Scientist: The target is an N-acetyltransferase from Streptomyces nitrosporeus.

Its sequence is: MPDTGAGGPAVRHRPGCPSHHPMNVLRYLTSNDAPAIRHVYSGAASTFLGRSAMTTQEAGDYVMRVREWATADPVEQYVLGVDIAGDLVGVVKLGHRPNGHGRVSYALREDCWGQGHATRAVRELVAFAFATRRP

The starting minibinder is: MEDLKVEIRRVKGIHFLIIKYRYDEELEKLVLKYVDAFADFMDKNGLPFDIILFFRSDPEEFDKKAEEEFREFLREAEE

The predicted pose of the binder on its target:
């Protein structure tokens, strides 16, 4: 099993979290991302939401809803995937209000916490937020 | 215009970086530097964080809207 222990809390034989540190990590979600979304929302993130782990259908519905939001006019919410070396390890959310302010939040797969991925994702999302502002 | 206000608040263990500014290309670059430094520090130390950006050109409403968004977060974070 690959060891994902760089920079995080004590690794407990958690496979699969990439340790590669690319500069750009955000992308739009696709319908193929539902299993990864389910994984993001099956641990500590589902506890914070006060719900049971996300089902396969709920993850599919989530991805469909996020993609529909991206086509709204105006777009009020963006949810972008955090992709590290081909693995979707989380999402970032930009709530874009009509009155010209925004809130940035994120959710990462628990085995990916503490490795700088949140930093890279949030930095890129804020740059994205500036680029999507209408002058 | 040079209204750039940066505030850090801690509520229920979450650290918020709040940036209020009137749009300006030079201030945008500075805002990105604040975001990068804050997120890097919080992430490296395992501290949960959130970020609130105000990038409207109407400065008289900045403080009022920041307080409304923060109160909304507190209601959603719920007790």
């Amino acid at each position: 099993m690959p060891d994902t222990g760089a920079g995080g809390p004590a690794v407990r034989h958690r496979p699969g979290c990439p340790s590669h540190h690319p500069m750009n990590v955000l992308r739009y979600l696709t319908s193929n991302d539902a299993p990864a979304i389910r994984h993001v929302y099956s641990g500590a993130a589902s506890t914070f939401l006060g719900r049971s782990a996300m089902t396969t259908q709920e993850a599919g519905d989530y991805v469909m809803r996020v993609r529909e939001w991206a086509t709204a006019d105006p777009v009020e919410q963006y949810v972008l995937g955090v992709d590290i070396a081909g693995d979707l390890v989380g999402v970032v959310k930009l709530g874009h209000r009509p009155n010209g302010h925004g809130r940035v939040s994120y959710a990462l797969r628990e085995d990916c916490w503490g490795q700088g991925h949140a930093t890279r994702a949030v930095r890129e999302l804020v740059a994205f937020a500036f680029a999507t502002r209408r002058p | 215009m040079e209204d750039l206000k940066v505030e850090i608040r801690r509520v229920k263990g979450i650290h918020f970086l709040i940036i209020k500014y009137r749009y300006d290309e030079e201030l945008e670059k500075l805002v990105l530097k604040y975001v990068d430094a804050f997120a890097d520090f919080m992430d490296k130390n395992g501290l949960p964080f959130d970020i609130i950006l105000f990038f409207r050109s109407d400065p008289e409403e900045f403080d009022k809207k920041a307080e409304e968004e923060f109160r909304e977060f507190l209601r959603e974070a719920e007790e």

Colleague: All the structures and effects on binding we discuss are computed predictions, plausible but unmeasured.

Scientist: With the starting design as the reference, the first candidate is Leu53Phe. Binder Leu53, in strand 3, pairs its backbone with target Gly102 and rests against target Val126.

Colleague: Predicted binding is about unchanged. Phe53 keeps the pairing and meets target Gly102, Val104 and Phe130 instead of Val126, perhaps an even trade of hydrophobic contacts. The reference stays.

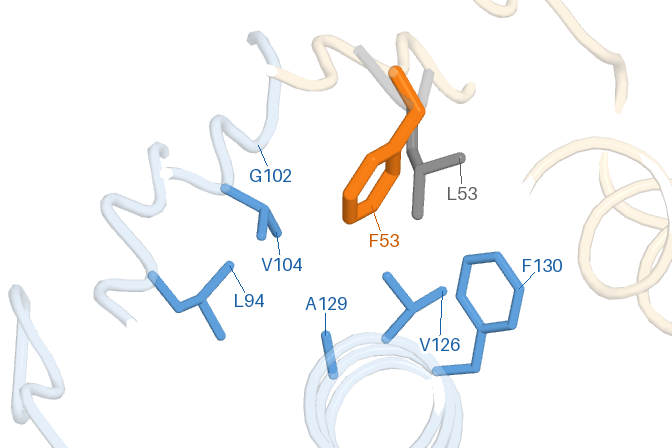
Leu53Phe, with the old side chain gray, the new one orange, and target residues including Val104, Val126 and Phe130 blue. Dashes in these pictures mark polar contacts in a single prediction; some don't hold up in repeat predictions, and the text doesn't count them.

Scientist: What about Gly46Asn with Phe54Tyr? The binder's loop glycine has no lasting contact, and Phe54 lies against target His101.

Colleague: There is no clear predicted change. Asn46 hydrogen-bonds to the backbone of target Gly114, and Tyr54 stays on target His101, where either ring seems to serve. Neither swap is kept.

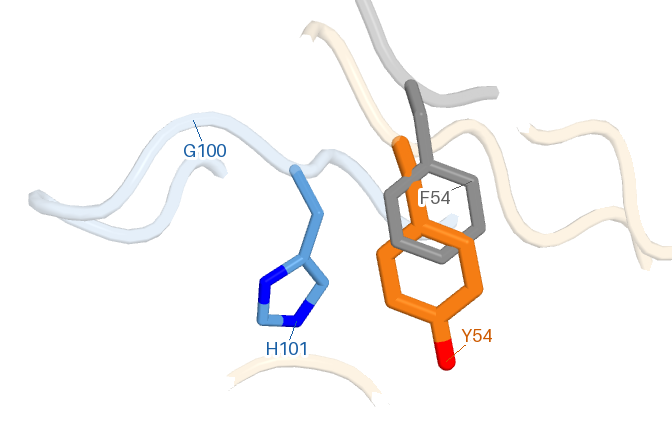
Phe54Tyr beside target Gly100 and His101.

Scientist: Arg56Ala replaces a side chain that hydrogen-bonds to the backbone of target Asn99. What follows?

Colleague: The prediction stays level, so the reference stands. Ala56 has no steady partner, which suggests that hydrogen bond contributes little.

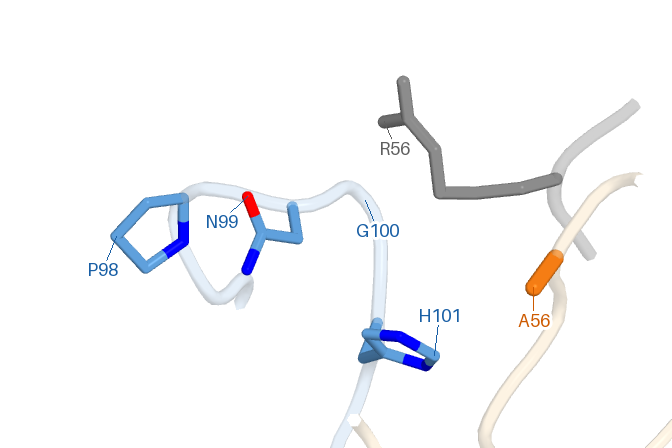
Arg56Ala near target Asn99 and Gly100.

Scientist: And Phe55Asn? Binder Phe55 pairs its backbone with target Gly100 and contacts target His101, Phe130 and Arg133.

Colleague: Neither a gain nor a loss is predicted, and the swap is set aside. Asn55 retains only the backbone pairing, so the ring appears dispensable.

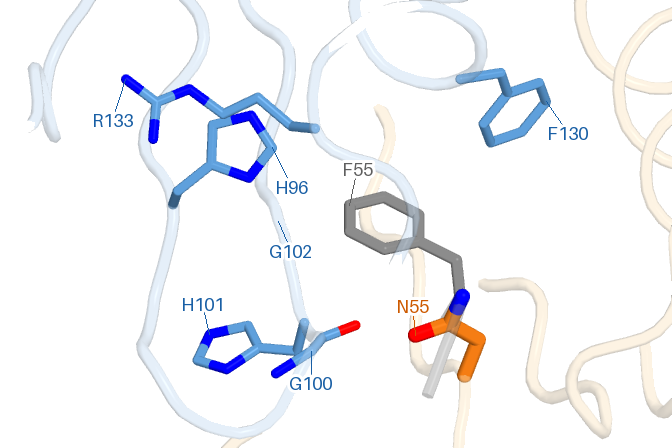
Phe55Asn with target Gly100, His101, Phe130 and Arg133.

Scientist: Now Phe55Met, Arg56Gly and Glu69Ser. The first two revisit the end of strand 3, while Glu69, in helix 2, forms a salt bridge with target Arg97 and a hydrogen bond with target His101.

Colleague: The candidate is predicted to roughly match the reference, which stays. Met55 touches target Arg133, Gly56 has no steady partner, and Ser69 keeps the hydrogen bond without the salt bridge. This edge of the interface seems tolerant.

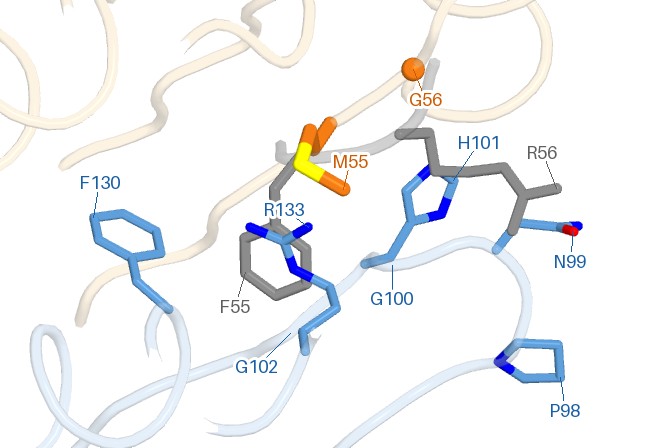
Phe55Met and Arg56Gly near target Asn99, Gly100 and Arg133.

Scientist: Next come Asp36Ser, Pro48Lys and Leu53Phe. Asp36, in helix 1, makes a salt bridge with target Arg123, loop residue Pro48 grazes target Tyr106, and Leu53 contacts target Gly102 and Val126.

Colleague: That gives a predicted gain, and all three swaps enter the reference. Ser36 gives up the salt bridge, Phe53 lies on target Gly102, and Lys48 rests against target Phe48 and hydrogen-bonds to its backbone. Lysine's reach may help, since Leu53Phe alone changes little, but no single swap can take the credit.

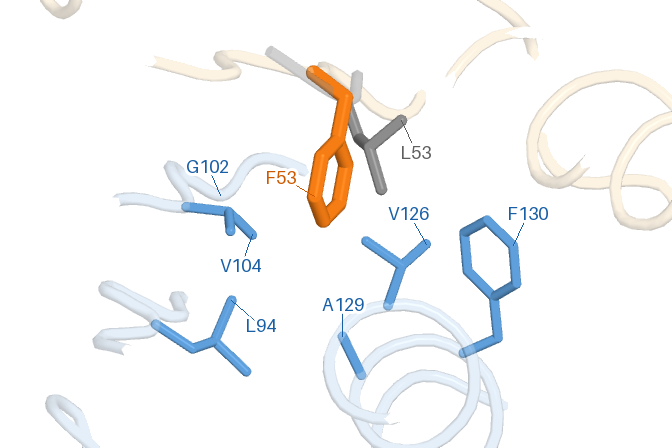
Leu53Phe among target Gly102, Val104 and Val126.

Scientist: What does Asp43Tyr do? Asp43, in binder helix 1, hydrogen-bonds to the backbone of target Gly114, Gln115 and Gly116.

Colleague: It brings a large predicted loss and is dropped. The binder can't be placed reliably, so its new contacts are unknown. A small carboxylate suits a loop's backbone NH groups, and a bulky ring probably cannot take its place.

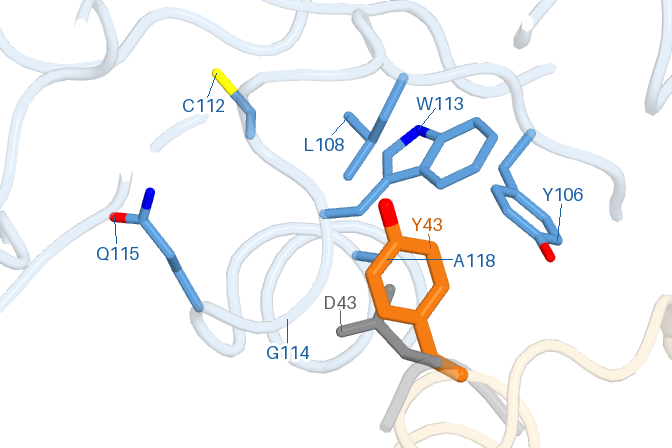
Asp43Tyr beside target Gly114, Gln115 and Ala118.

Scientist: Consider Glu28His with Lys65Arg. Glu28, in helix 1, touches target Phe130 and pairs with the charge of target Arg134. Lys65, in helix 2, has no steady contact.

Colleague: The predicted loss is large, with no trustworthy binding arrangement, so the reference holds. Removing the negative charge near the target's arginine may hurt, though the two swaps aren't separated.

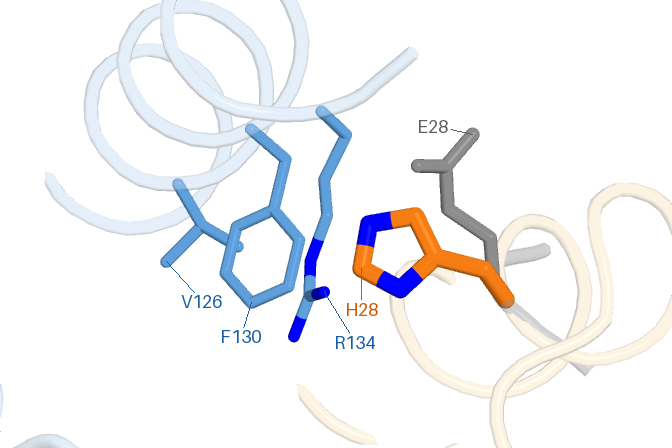
Glu28His with target Phe130 and Arg134.

Scientist: How about Leu32Ile and Asp50Ile? Leu32, in helix 1, sits on target Val126 and Phe130. Asp50, in strand 3, makes a salt bridge with target Arg103 and touches target Ser105.

Colleague: A loss is predicted, and neither is kept. Ile32 shifts to target Ala127 and Phe130, while Ile50 touches target Arg103 without balancing its charge. The missing salt bridge or the branched side chain in the helix could be responsible.

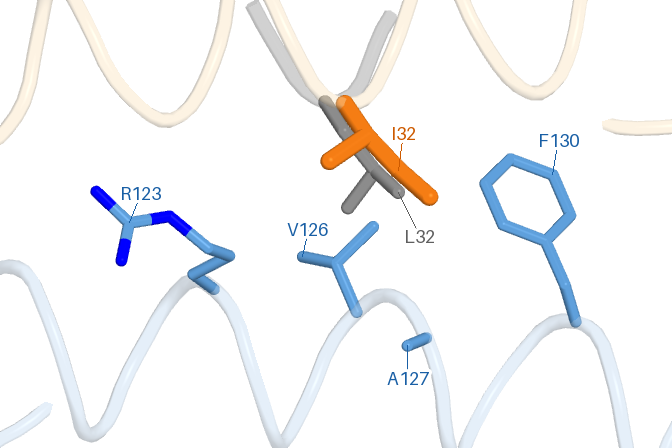
Leu32Ile facing target Val126, Ala127 and Phe130.

Scientist: And Leu47Phe with Glu76Tyr? Binder loop residue Leu47 brushes target Phe48 and Tyr106, and Glu76, in helix 2, has no regular partner.

Colleague: They come out about even in the prediction and aren't carried forward. Phe47 only skims target Tyr106 and Tyr76 finds no lasting contact, so the rings probably bury little surface.

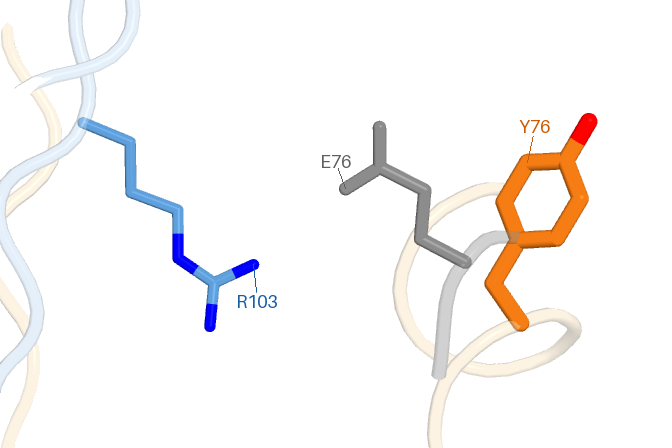
Glu76Tyr with target Arg103.

Scientist: Take Leu32Lys, Ala39Val and Glu76Ala. In binder helix 1, Leu32 covers target Val126 and Phe130, and Ala39 meets target Thr119. Binder Glu76 is unengaged.

Colleague: This is a predicted loss, leaving the reference in place. Lys32 keeps only target Phe130, Val39 touches target Ala118, Thr119 and Val122, and Ala76 stays free. Binder Glu28 also loses its salt bridge. A charge on a hydrophobic patch is a plausible cause, but so is crowding by valine.

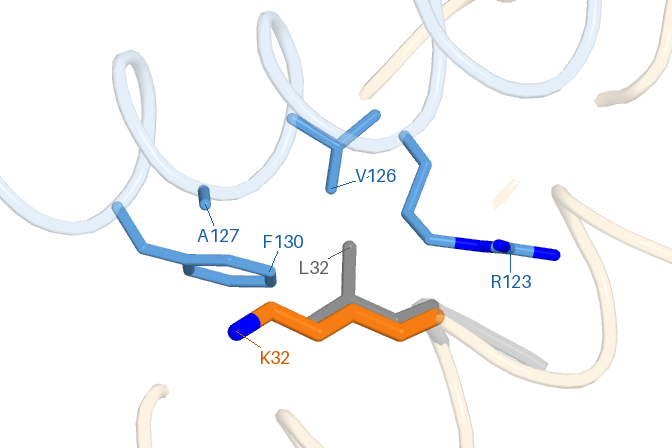
Leu32Lys near target Arg123, Val126 and Phe130.

Scientist: What happens with Val31Ile? Val31, in binder helix 1, leans on target Phe130.

Colleague: It yields a predicted gain and joins the reference. Ile31 touches the same ring, and its extra carbon may fill the space more snugly. Elsewhere, binder Phe49 reaches target Ala118, and binder Glu76 forms a salt bridge with target Arg97.

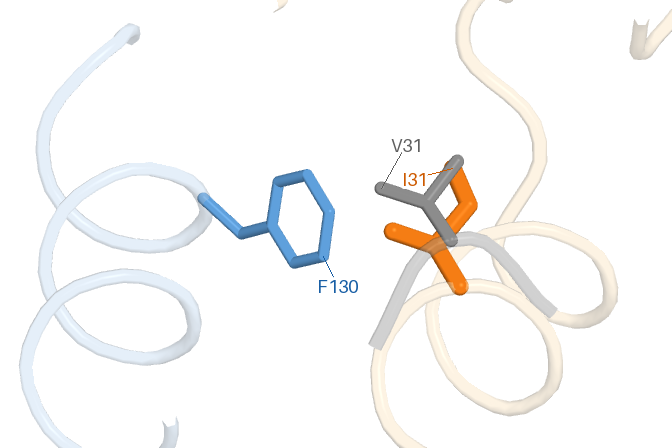
Val31Ile beside target Phe130.

Scientist: Then Asp43Gln, replacing the aspartate that bonds to the backbone of target Gly114 through Gly116?

Colleague: The prediction is a loss, so aspartate stays. Gln43 touches target Gly116 and Ala118 and bonds to the latter's backbone, giving up the loop hydrogen bonds. As with tyrosine, a longer, neutral side chain seems a poor match.

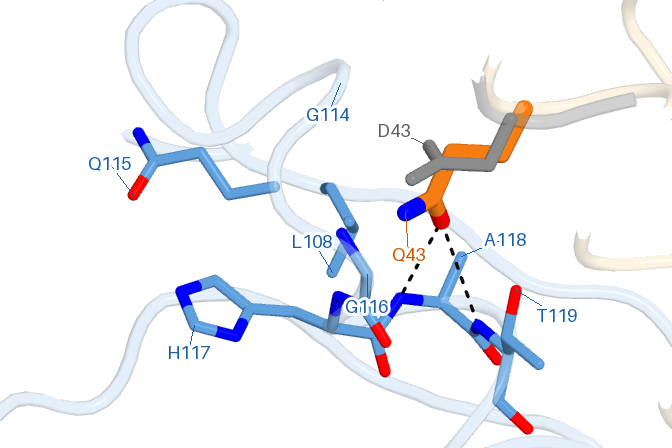
Asp43Gln with target Gly114, Gln115, Gly116 and Ala118.

Scientist: What of Phe49Met with Phe55Met? In binder strand 3, Phe49 nestles among target Tyr106, Ala118 and Val122, whereas Phe55 now hardly reaches target Gly100.

Colleague: A large predicted loss rules the pair out. Met49 retains only target Tyr106, Met55 makes glancing contacts, and binder Asp50 loses its salt bridge. Given the earlier tolerance at position 55, I suspect the missing ring at 49, though that swap isn't isolated.

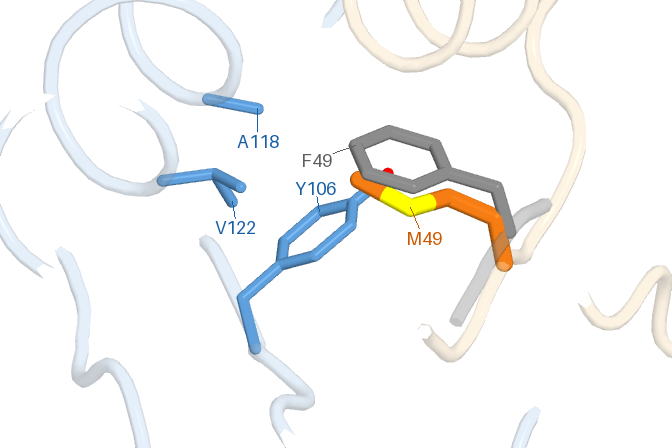
Phe49Met among target Tyr106, Ala118 and Val122.

Scientist: Now Glu28Leu, Leu32Val and Phe73Leu. Glu28 touches target Phe130 and forms a salt bridge with target Arg133. Leu32 spans target Val126, Ala127 and Phe130, and Phe73, in helix 2, lies on target Arg103.

Colleague: Together they give a large predicted loss and are discarded. Leu28 keeps the ring contact without the salt bridge, Val32 touches target Arg123 instead of the hydrophobic patch, and Leu73 scarcely reaches its partner. Shorter side chains and the lost charge may all contribute.

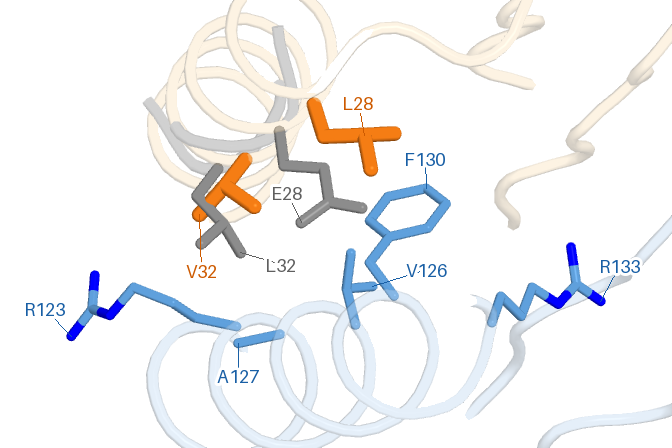
Leu32Val and Glu28Leu with target Arg123, Val126, Phe130 and Arg133.

Scientist: How do Asp50Glu and Phe55Asn fare? Asp50 pairs with target Arg103 and touches target Ser105, while Phe55 just brushes target Gly100.

Colleague: They produce a predicted gain, and this candidate becomes the reference. Glu50 keeps the same partners, and Asn55 grazes target Gly100, Arg134 and Pro135. Binder Tyr23 now meets target Phe130, and binder Lys48 adds contacts with target Phe48 and Leu49. The longer acid may let the binder settle better, but Phe55Asn, neutral earlier, could matter in this setting.

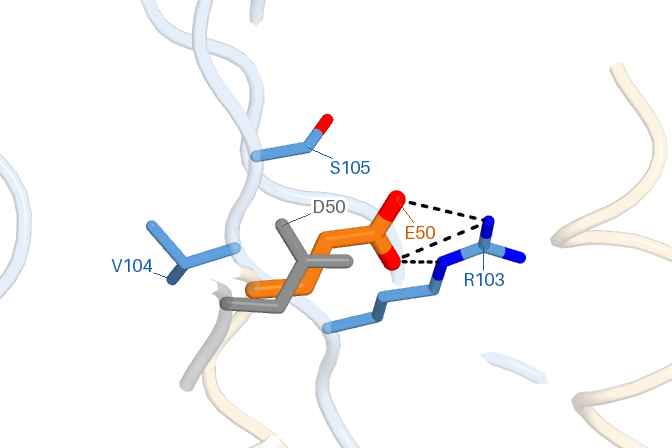
Asp50Glu beside target Arg103 and Ser105.

Scientist: And Phe49Leu with Glu76Val? Binder Phe49 rests on target Tyr106 and Val122, and Glu76 has no steady contact in this reference.

Colleague: There is a predicted loss, so both are dropped. Leu49 holds target Tyr106 but misses Val122, Val76 stays free, and binder Lys48 trades contacts with target Phe48 and Leu49 for Trp113. Leucine may be too small to span the site.

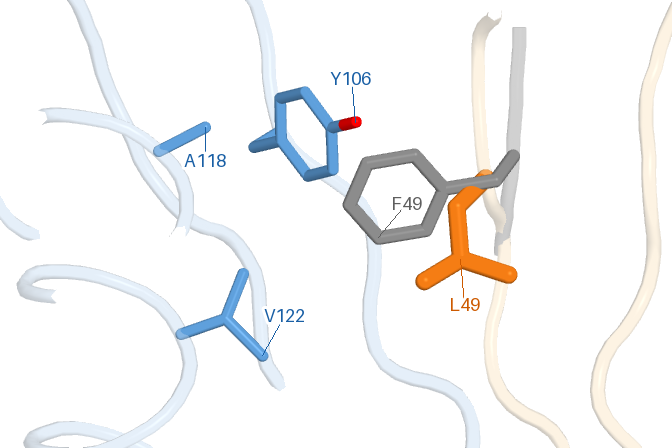
Phe49Leu with target Tyr106, Ala118 and Val122.

Scientist: From those same contacts, what do Phe49Trp and Glu76Arg do?

Colleague: They too give a predicted loss, and the reference stays. Trp49 touches target Tyr106 and Val122 and hydrogen-bonds to the tyrosine, while Arg76 has no steady partner. Binder Asp43 and Lys48 lose some contacts, so the larger ring may displace its neighbours, though the charge reversal at 76 could also count.

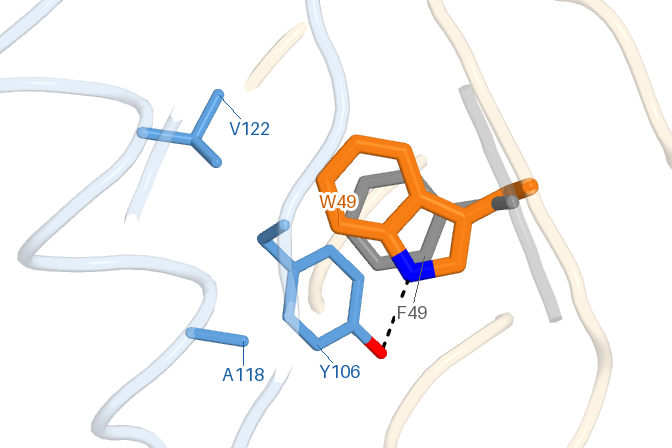
Phe49Trp among target Tyr106, Ala118 and Val122.

Scientist: What about Asp43Gly and Phe53Val? Asp43 bonds to the target's Gly114 to Gly116 loop. Phe53 pairs with target Gly102 and contacts target Val104, Val126 and Pro135.

Colleague: The result is a large predicted loss, and neither is kept. Gly43 hardly meets the loop, and Val53 retains only the backbone pairing. Both lost side chains probably matter, and glycine may also loosen the helix.

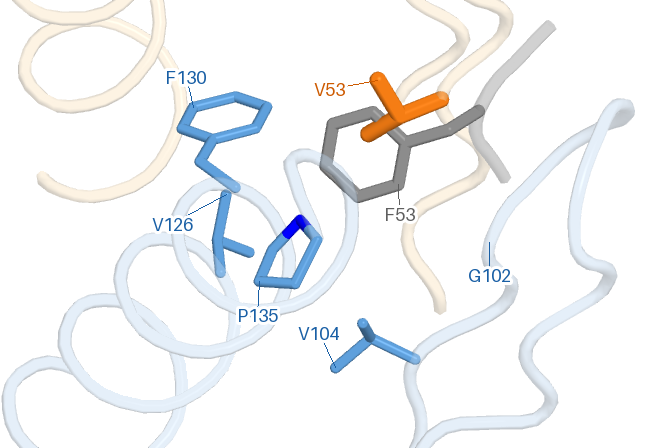
Phe53Val with target Gly102, Val104, Val126 and Pro135.

Scientist: Which design is best overall?

Colleague: The one carrying Val31Ile, Asp36Ser, Pro48Lys, Asp50Glu, Leu53Phe and Phe55Asn, a large predicted gain over the start.

Its sequence is: MEDLKVEIRRVKGIHFLIIKYRYDEELEKLILKYVSAFADFMDKNGLKFEIIFFNRSDPEEFDKKAEEEFREFLREAEE

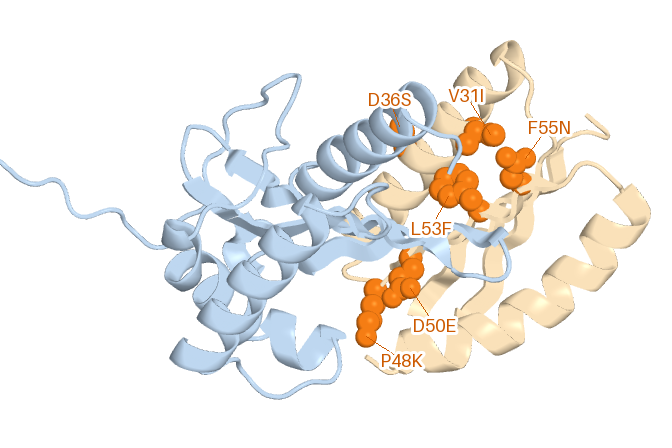
The final complex, with the target pale blue, the binder pale orange and side chains that differ from the start as orange spheres.

Scientist: So what does this target want from a binder?

Colleague: The predictions favor a strand whose backbone pairs with target Gly102 and Val104 through binder positions 53 and 51. Along it, they favor phenylalanine at 49 against target Tyr106 and Val122, an acid at 50 for target Arg103, and a large hydrophobic residue at 53. The preferred design also has lysine at 48, reaching target Phe48 and Leu49.

On binder helix 1, they favor aspartate at 43 for the target's Gly114 to Gly116 backbone, and isoleucine at 31 with leucine at 32 over target Val126, Ala127 and Phe130. Glutamate at 28 seems worth keeping near the target's arginines. Binder positions 46, 47 and 54 to 56 look more forgiving.

They argue against replacing binder Asp43, changing the ring at 49, shrinking 53 to valine, exchanging Leu32, or removing the acids at 28 and 50. Of these preferences, those at 31 and 43 rest on single swaps, while the others are inferred from combinations.